How does a small protein hold on to a greasy strand whose backbone needs hydrogen-bond partners and whose neighbouring helices carry positive charges? That is the problem this site poses on an AAA family ATPase from Campylobacter helveticus, and the candidate is a 94-residue minibinder. Every structure and every conclusion about binding here comes from computation, not measurement.

Target sequence: MIFIIGGESHTGKSLLAQNLLRKTSFPYLSLDLIKMGFVKLKNPPFKVDEDEKIANFFAPFLNNFIQSALENQQNYIIEGVYLRPKKLQKWLKNDECKILFFYFFLRRILNKIMR

Starting binder: DDDGNVLLLVTSNKKVGVLAIDDDGKVTLYTLDKDDDDFTEEIIEFLEDAEKSDESGQEARAKFKEKIKEKNNDQYYKNLSEAIDFAIDLFLEE

This is the structural model for those sequences.
């Protein structure tokens, strides 16, 4: 089972990740740490502030990681800001994936969702 | 008015959960049962638009954080943590 936690880089996402880690004890994978691992290579595939390029780089990487982890019946908590909802859409139909996005919305926008 | 809210979107097996917390720390959990891929795609498109959130969304967050500091920052985050915990339990039981 894989938990995918996306959304804005603010304190609510960290609380979600901590609570989920406490309940599951799943390995925690921070995309910020993985990003810094790539940025510090001798020939990095992106710079630290190239958010769109980073997101495009991570999309196929994460899809392949998730596929391999599920095939091996592994459990993970994956958290980061480079998680694009449209690129993860196929995992919404997988019973072993729980996708959690943490966003800050204005009340009027919330009312539009809820009708 | 347009007070900021904390939104947690939880998706599992065609379910969508929305967790809203107001500036008083009151938490509301909405669950939407979806049998239809069009609603899931609509939610995804809405989230992608929110990721491109304009300056007004960031300003609303800053104002909301100031209200929480004035009222009780520790109690707000405790309430948020308890609400997240409750929402996780609901979706883990599926």
């Amino acid at each position: 089972m894989i938990f995918i936690i996306g959304g804005e880089s603010h304190t609510g996402k960290s609380l979600l990740a901590q609570n989920l880690l406490r309940k599951t004890s799943f390995p925690y994978l921070s995309l910020d740490l993985i990003k810094m691992g790539f940025v510090k290579l001798k020939n990095p595939p992106f710079k630290v502030d190239e958010d769109e390029k980073i997101a495009n780089f991570f999309a196929p990487f994460l899809n392949n990681f998730i596929q391999s982890a599920l095939e091996n019946q592994q459990n993970y908590i994956i958290e980061g800001v480079y998680l694009r909802p449209k690129k993860l859409q196929k995992w919404l139909k997988n019973d072993e994936c729980k996708i959690l996005f943490f966003y800050f919305f204005l009340r009027r926008i919330l009312n539009k969702i809820m009708r | 008015d347009d007070d900021g809210n904390v939104l947690l979107l939880v998706t599992s097996n065609k379910k969508v959960g929305v967790l809203a917390i107001d500036d008083d720390g009151k938490v509301t959990l909405y669950t939407l049962d979806k049998d239809d891929d069009d609603f899931t795609e609509e939610i995804i498109e809405f989230l992608e638009d929110a990721e491109k959130s304009d300056e007004s969304g960031q300003e609303a967050r800053a104002k909301f954080k100031e209200k929480i500091k004035e009222k009780n920052n520790d109690q707000y985050y405790k309430n948020l943590s308890e609400a997240i915990d409750f929402a996780i339990d609901l979706f883990l039981e599926e």

Substitutions are always in the binder. They come three at a time, so their individual effects can only be inferred.

## Positions 2, 46 and 61

Does the D2→N, F46→Y, R61→V design retain less affinity than the start? Yes, it is predicted to retain less. Originally, the binder's loop residue D2 and helix 2 residue R61 form salt bridges with target R108 and E8, while F46 in helix 1 rests on target F105, I109 and I113. The variant has no reliable placement, but removing two charge pairs and bringing a hydroxyl to a greasy patch could each be costly.

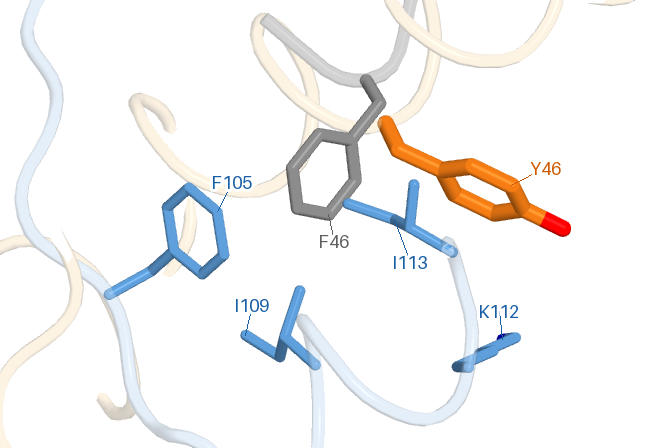
F46→Y beside target F105, I109 and I113, with the old side chain gray, the new one orange and the target's residues blue. Dashes in these pictures mark polar contacts in a single prediction; the description keeps to bonds found in a majority of the models.

## Positions 8, 46 and 81

Do L8→F, F46→Y and S81→F strengthen binding? No, predicted binding gets weaker. The binder's L8, in strand 1, only grazes target L100 to F102, and S81 in helix 3 hydrogen-bonds to target N19. Phenylalanine lacks serine's hydroxyl, and all three replacements need more room. Crowding is plausible, though the variant's position is too uncertain to show it.

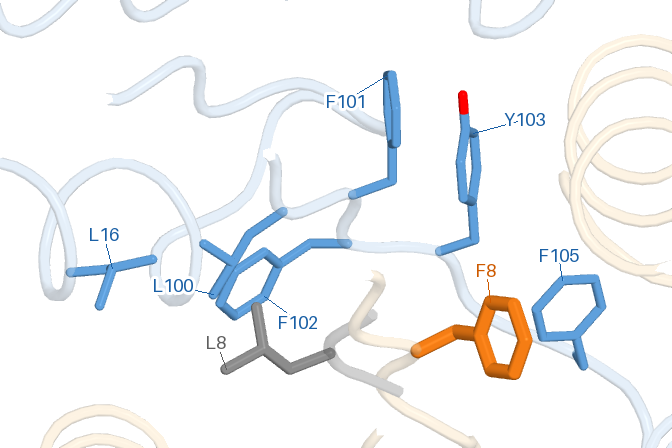
L8→F near target L100, F101 and F102.

## Positions 47, 80 and 85

What verdict would you give L47→K, L80→V and D85→N? Unfavourable; computed binding goes down, with no dependable pose. The binder's L47 sits among target P85, F101, Y103 and F105, probably a poor home for a charge. In helix 3, valine shortens the side chain reaching target L15 and F102, and asparagine removes the charge paired with target R22 and K23.

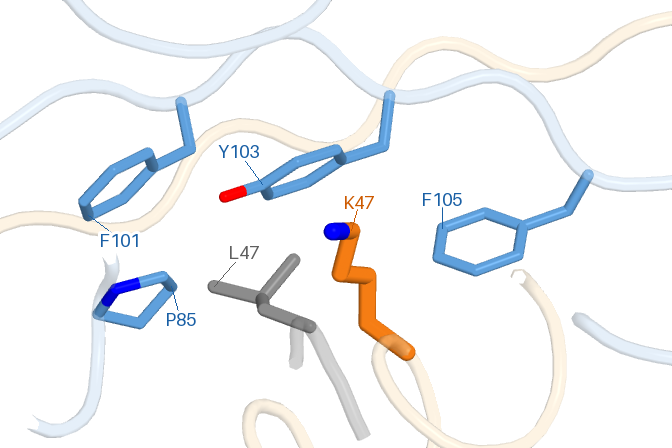
L47→K among target P85, F101, Y103 and F105.

## Positions 22, 61 and 91

Do D22→E, R61→Q and F91→Q hurt binding? Yes, the prediction says they do, and it leaves the docking unsettled. The binder's D22, in strand 2, has no consistent contact, and F91 merely brushes target K98. The likeliest cost is at 61, where neutral glutamine cannot reproduce the salt bridge to target E8.

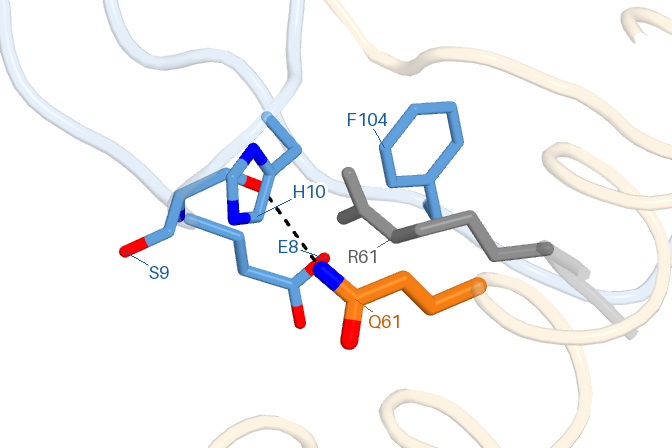
R61→Q near target E8, H10 and F104.

## Positions 13, 51 and 89

Can N13→R, E51→D and D89→Q be regarded as beneficial? No, they are predicted to be detrimental. The binder's loop residue N13 hardly meets the target, but E51 hydrogen-bonds to target Y103 and D89 pairs with target K23. Aspartate may be too short for the first job, and glutamine lacks the charge for the second. No trustworthy structure emerges to check either idea.

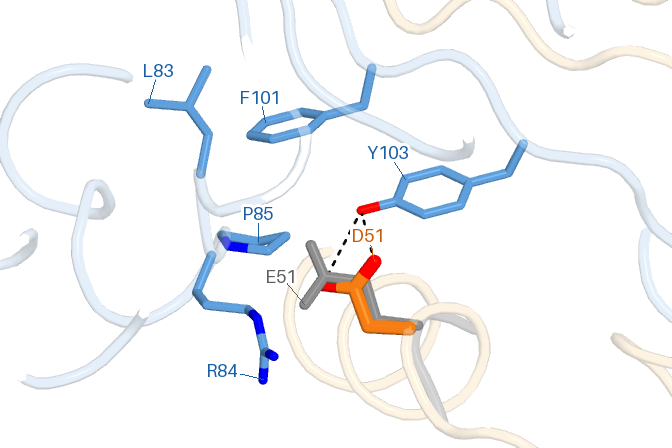
E51→D near target R84, P85 and Y103.

## Positions 11, 84 and 88

What's the verdict on T11→Y, I84→Q and I88→S? Unfavourable, with weaker predicted binding and an uncertain pose. The binder's T11 makes only glancing contact, whereas I84 and I88 cover target L15, L16, N19, L20 and K23 between them. Polar replacements would probably shield those leucines less well.

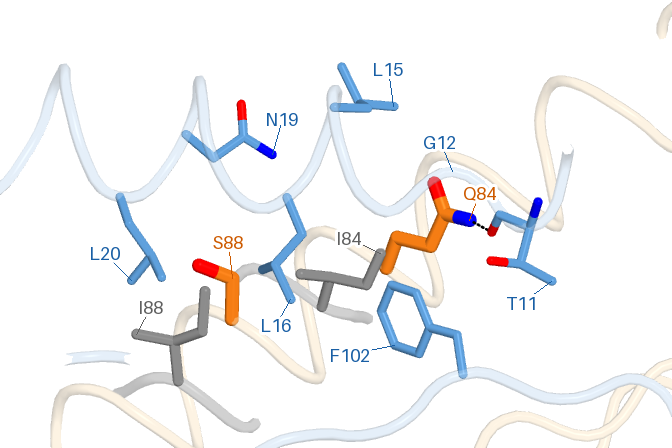
I84→Q and I88→S facing target L15, L16, N19 and L20.

## Positions 13, 44 and 66

Does the N13→K, I44→F, E66→A design retain less affinity than the start? No, it is predicted to hold more. In binder helix 1, I44 lies against target P85, K86, Q89 and L92; phenylalanine keeps P85 and L92 and reaches F101. Binder K13 only skims target D95, position 66 stays out of contact, and binder Y77 leaves target T11. The ring's broader surface may explain the gain. All three substitutions carry forward in the best design so far.

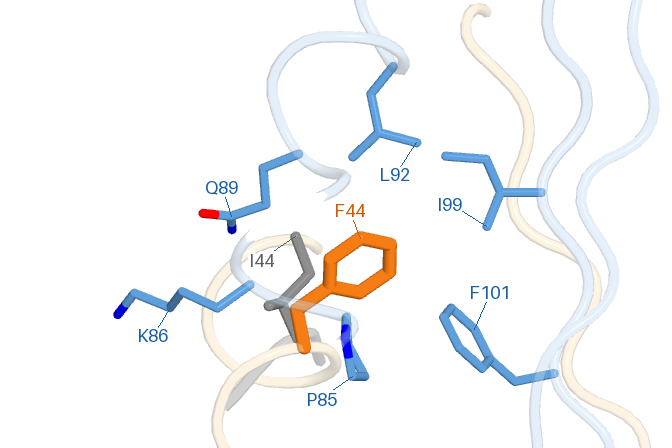
I44→F among target P85, L92 and F101.

## Positions 51, 64 and 93

Do E51→F, F64→L and E93→L strengthen binding? No, modelled binding weakens and the pose becomes unreliable. In the best design so far, binder E51 bonds to both target R84 and Y103, which a phenyl ring cannot imitate. Leucine at 64 offers target F104 no aromatic partner, while binder E93 has no regular contact to lose.

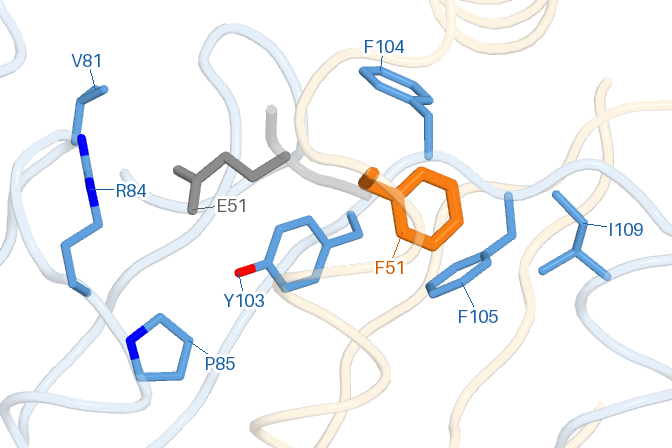
E51→F near target R84 and Y103.

## Positions 12, 30 and 88

What verdict would you give S12→D, Y30→I and I88→L? Strongly unfavourable; predicted binding falls steeply. The binder's S12 hydrogen-bonds to target D95, so aspartate there could set like charges together. The other two substitutions reshape side chains resting on target M114 and on the helix bearing L16 and L20. Without a credible pose, the blame remains unassigned.

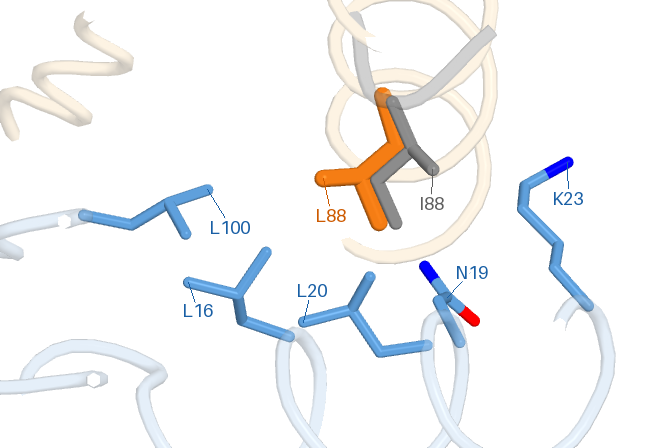
I88→L beside target L16, N19, L20 and K23.

## Positions 60, 61 and 93

Do A60→I, R61→E and E93→R hurt binding? Yes, computed binding suffers, and the placement is doubtful. Reversing the charge at 61 would turn attraction to target E8 into repulsion. Isoleucine may also crowd the spot where binder A60 meets target L106, while position 93 starts out of contact.

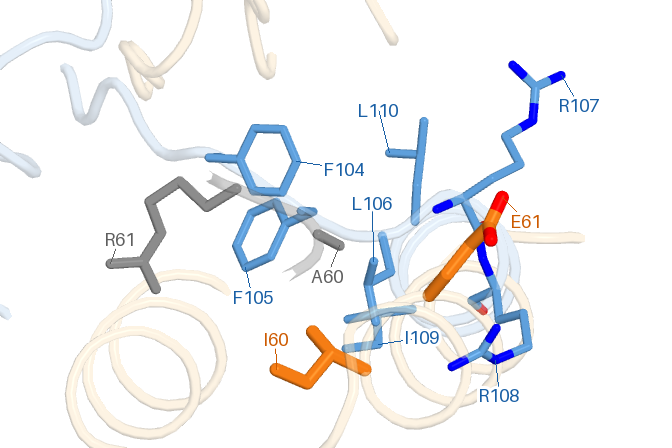
R61→E and A60→I near target F104 and L106, with the variant laid onto the earlier design's pose.

## Positions 11, 22 and 23

Can T11→L, D22→A and D23→P be regarded as beneficial? Yes, the predicted benefit is large. Where binder T11 barely reaches the target, leucine nestles against target L92 and I99, and its backbone hydrogen-bonds with that of I99. This suggests a better-anchored end to strand 1, since binder positions 22 and 23 remain out of contact.

Elsewhere, binder D2 gains bonds to the backbone of target R107 and R108, and binder K13 meets target K93, although binder L32 and F44 let go of target M114 and F101 respectively. These substitutions join the best design so far.

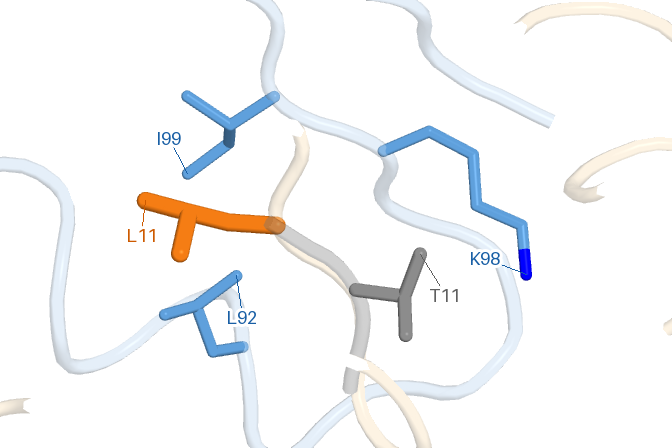
T11→L beside target L92, K98 and I99.

## Positions 2, 34 and 44

What's the verdict on D2→M, K34→I and F44→R? Very unfavourable, with much weaker predicted binding and no settled pose. Methionine cannot supply the carboxylate that binder D2 offers target R108. Arginine at 44 brings charge to a ring's seat on target P85, Q89 and L92. Binder K34, in a loop, has little contact to give up.

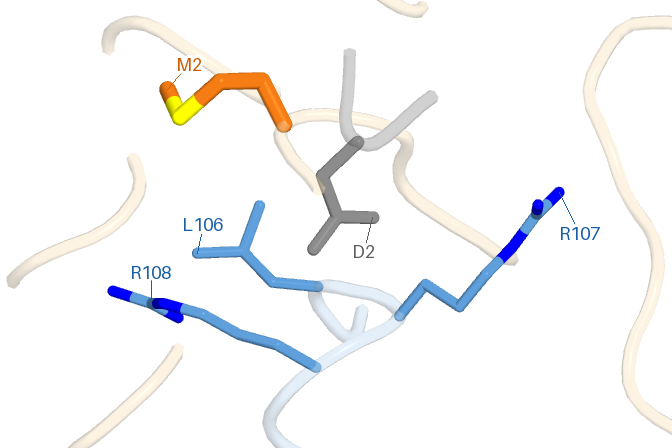
D2→M near target L106, R107 and R108.

## Positions 8, 44 and 64

Does the L8→Q, F44→D, F64→L design retain less affinity than the best design so far? Yes, it is expected to retain far less. Binder L8 now rests on target F102, F44 on target P85, Q89 and L92, and F64 on target F104. The variant cannot be placed with confidence, but making two of these contacts polar and shrinking the third plausibly sacrifices hydrophobic burial.

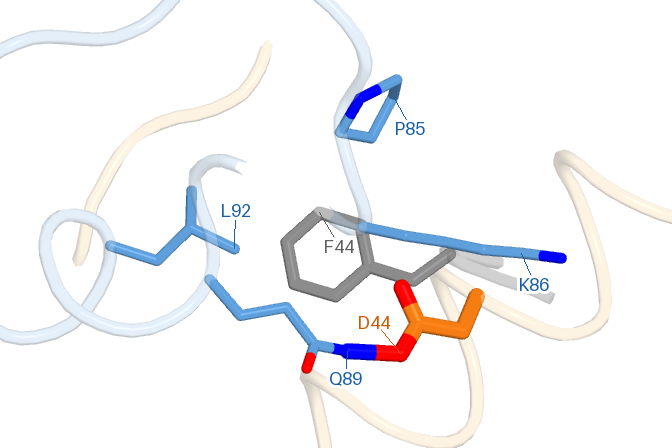
F44→D near target P85, Q89 and L92.

## Positions 4, 7 and 61

Do G4→L, L7→V and R61→G strengthen binding? No, predicted binding gets much weaker, and the binder shifts. Its V7 keeps target L110 but loses F105 and the backbone bond to Y103, while L4 only brushes target R107. Glycine at 61 gives up target E8 and F104, and binder D2 slips off target L106 and R107. A salt bridge gained between binder D85 and target K23 apparently cannot compensate.

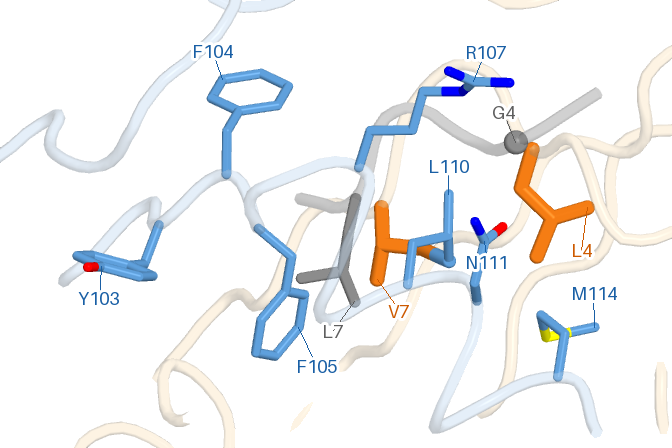
L7→V and G4→L near target Y103, F105, R107 and L110.

## Positions 5, 6 and 61

What verdict would you give N5→G, V6→R and R61→G? Unfavourable; modelled binding goes down as the pose moves. Binder G5 loses the backbone bond to target F105, and G61 the salt bridge to target E8. Binder R6 bonds to target T11's backbone and trades target F102 for F104. Binder L7 now pairs with target F105, suggesting that the strand has slipped out of register.

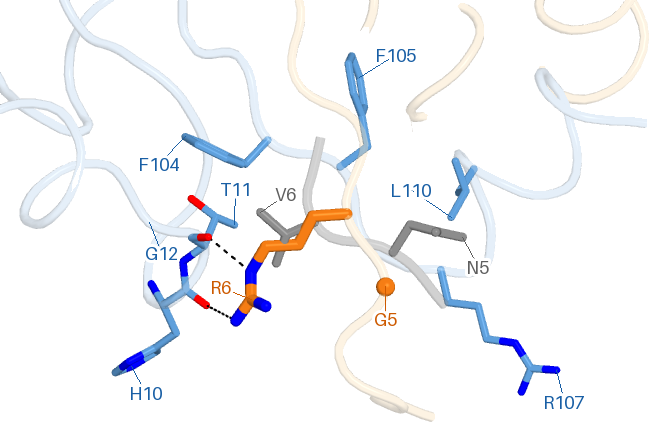
V6→R and N5→G near target T11, F104 and F105.

## Positions 5, 7 and 91

Do N5→A, L7→I and F91→A hurt binding? No, they are predicted to help. Binder A5 loses touch with target L110 but keeps its backbone bond to target F105. Binder I7 retains leucine's contacts and adds packing on target Y103; its branched side chain also suits a strand. Binder A91 still touches target K98 and adds a bond through its own backbone, while binder R61 gains one to target F104's backbone. The fit seems snugger, and all three substitutions enter the best design so far.

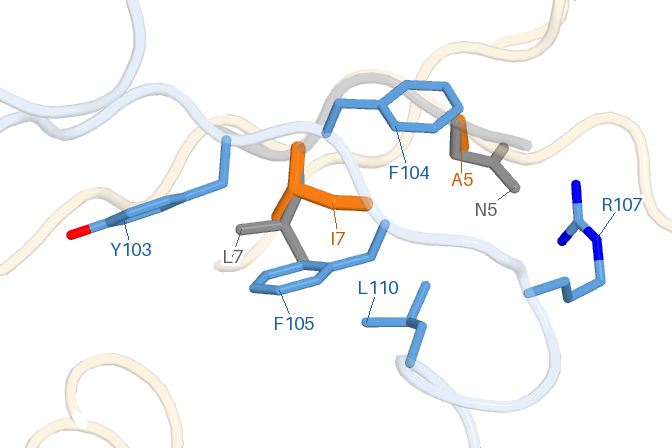
L7→I and N5→A along target Y103, F105 and L110.

## Positions 9, 61 and 64

Can L9→A, R61→G and F64→D be regarded as beneficial? No, they are predicted to be highly detrimental. Binder A9 keeps its backbone bond to target F101 but no longer covers target Y103. Binder G61 loses target E8 and nearly all contact with F104, whose ring now faces a carboxylate at binder position 64. Backbone pairing alone seems insufficient when the neighbouring aromatics lose their cover.

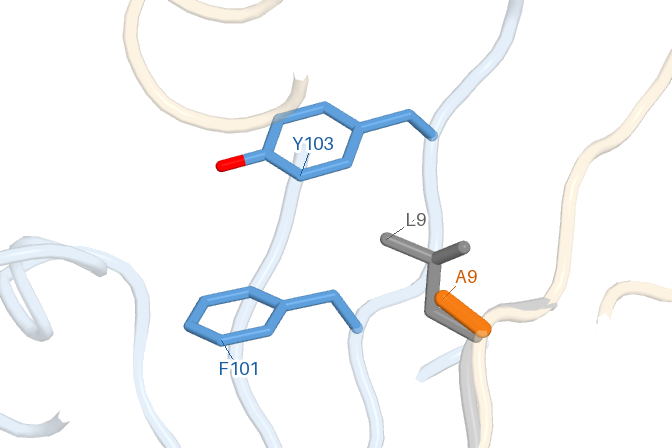
L9→A beside target F101 and Y103.

## Positions 6, 44 and 64

What's the verdict on V6→A, F44→M and F64→L? Very unfavourable, with far weaker computed binding. Binder A6 gives up target T11 and F102 and forms a backbone bond with F105. Binder M44 keeps target P85 and Q89, exchanging K86 for L92 and F101, and binder L64 still meets target F104. Binder I7 and L11 lose packing on target Y103 and I99. With gains as well as losses, the contacts do not readily explain so large a drop.

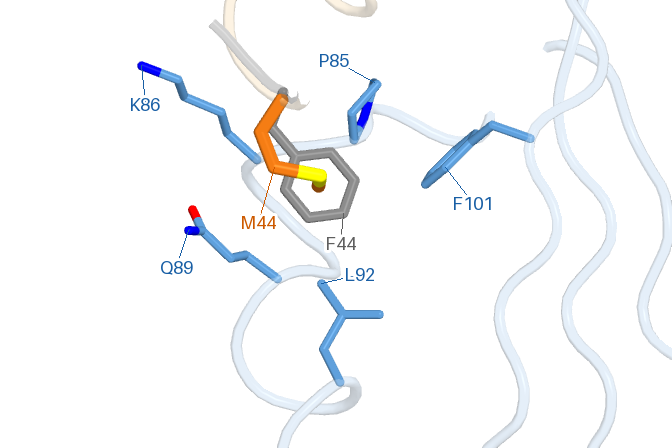
F44→M among target P85, Q89, L92 and F101.

## Positions 2, 6 and 9

Does the D2→P, V6→R, L9→I design retain less affinity than the best design so far? Yes, it is predicted to retain less. Proline abandons the hold on target L106 to R108, and binder I9 keeps its backbone bond but loses target Y103. Binder R6 adds target F104 and a bond to target T11's backbone, yet the pose shifts and binder V18 and Y30 leave target M114. Those losses probably outweigh the additions.

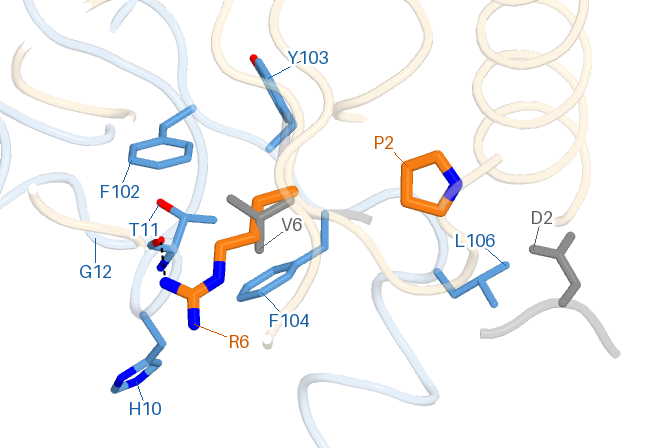
V6→R and D2→P near target T11, F102, F104 and L106.

The best design overall, predicted to bind far better than the start through a confidently modelled interface, carries N5→A, L7→I, T11→L, N13→K, D22→A, D23→P, I44→F, E66→A and F91→A.

Final binder: DDDGAVILLVLSKKKVGVLAIAPDGKVTLYTLDKDDDDFTEEIFEFLEDAEKSDESGQEARAKFKAKIKEKNNDQYYKNLSEAIDFAIDLALEE

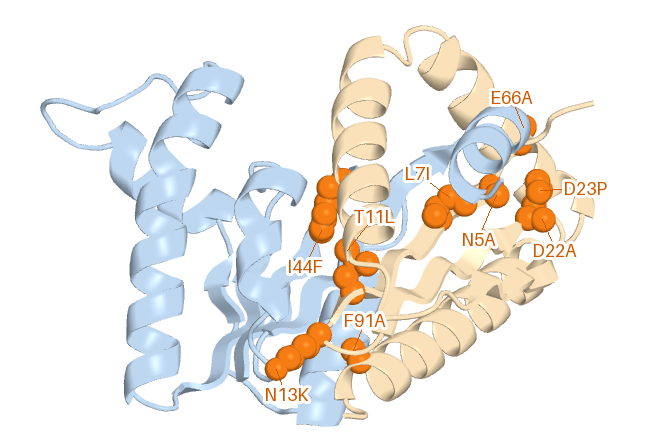
The whole final complex, with the target pale blue, the binder pale orange and side chains that differ from the start as orange spheres.

So what does this target want? The predictions favour a strand whose positions 5, 7, 9 and 11 pair backbone to backbone with target F105, Y103, F101 and I99, with substantial hydrophobic side chains from 6 through 11, notably I7, L9 and L11. Around it they favour phenylalanine at binder 44, 46 and 64, leucine at 47 and 80, and isoleucine at 84 and 88.

At the rim, they favour polar partners: binder D2 for the backbone of target R107 and R108, R61 for target E8, K13 for target D95, and D85 and D89 for target R22 and K23. With the caution that no substitution is tested alone, they argue against removing those charges, putting polar groups on the greasy patches, or trimming the side chains that appear to keep the strand in register.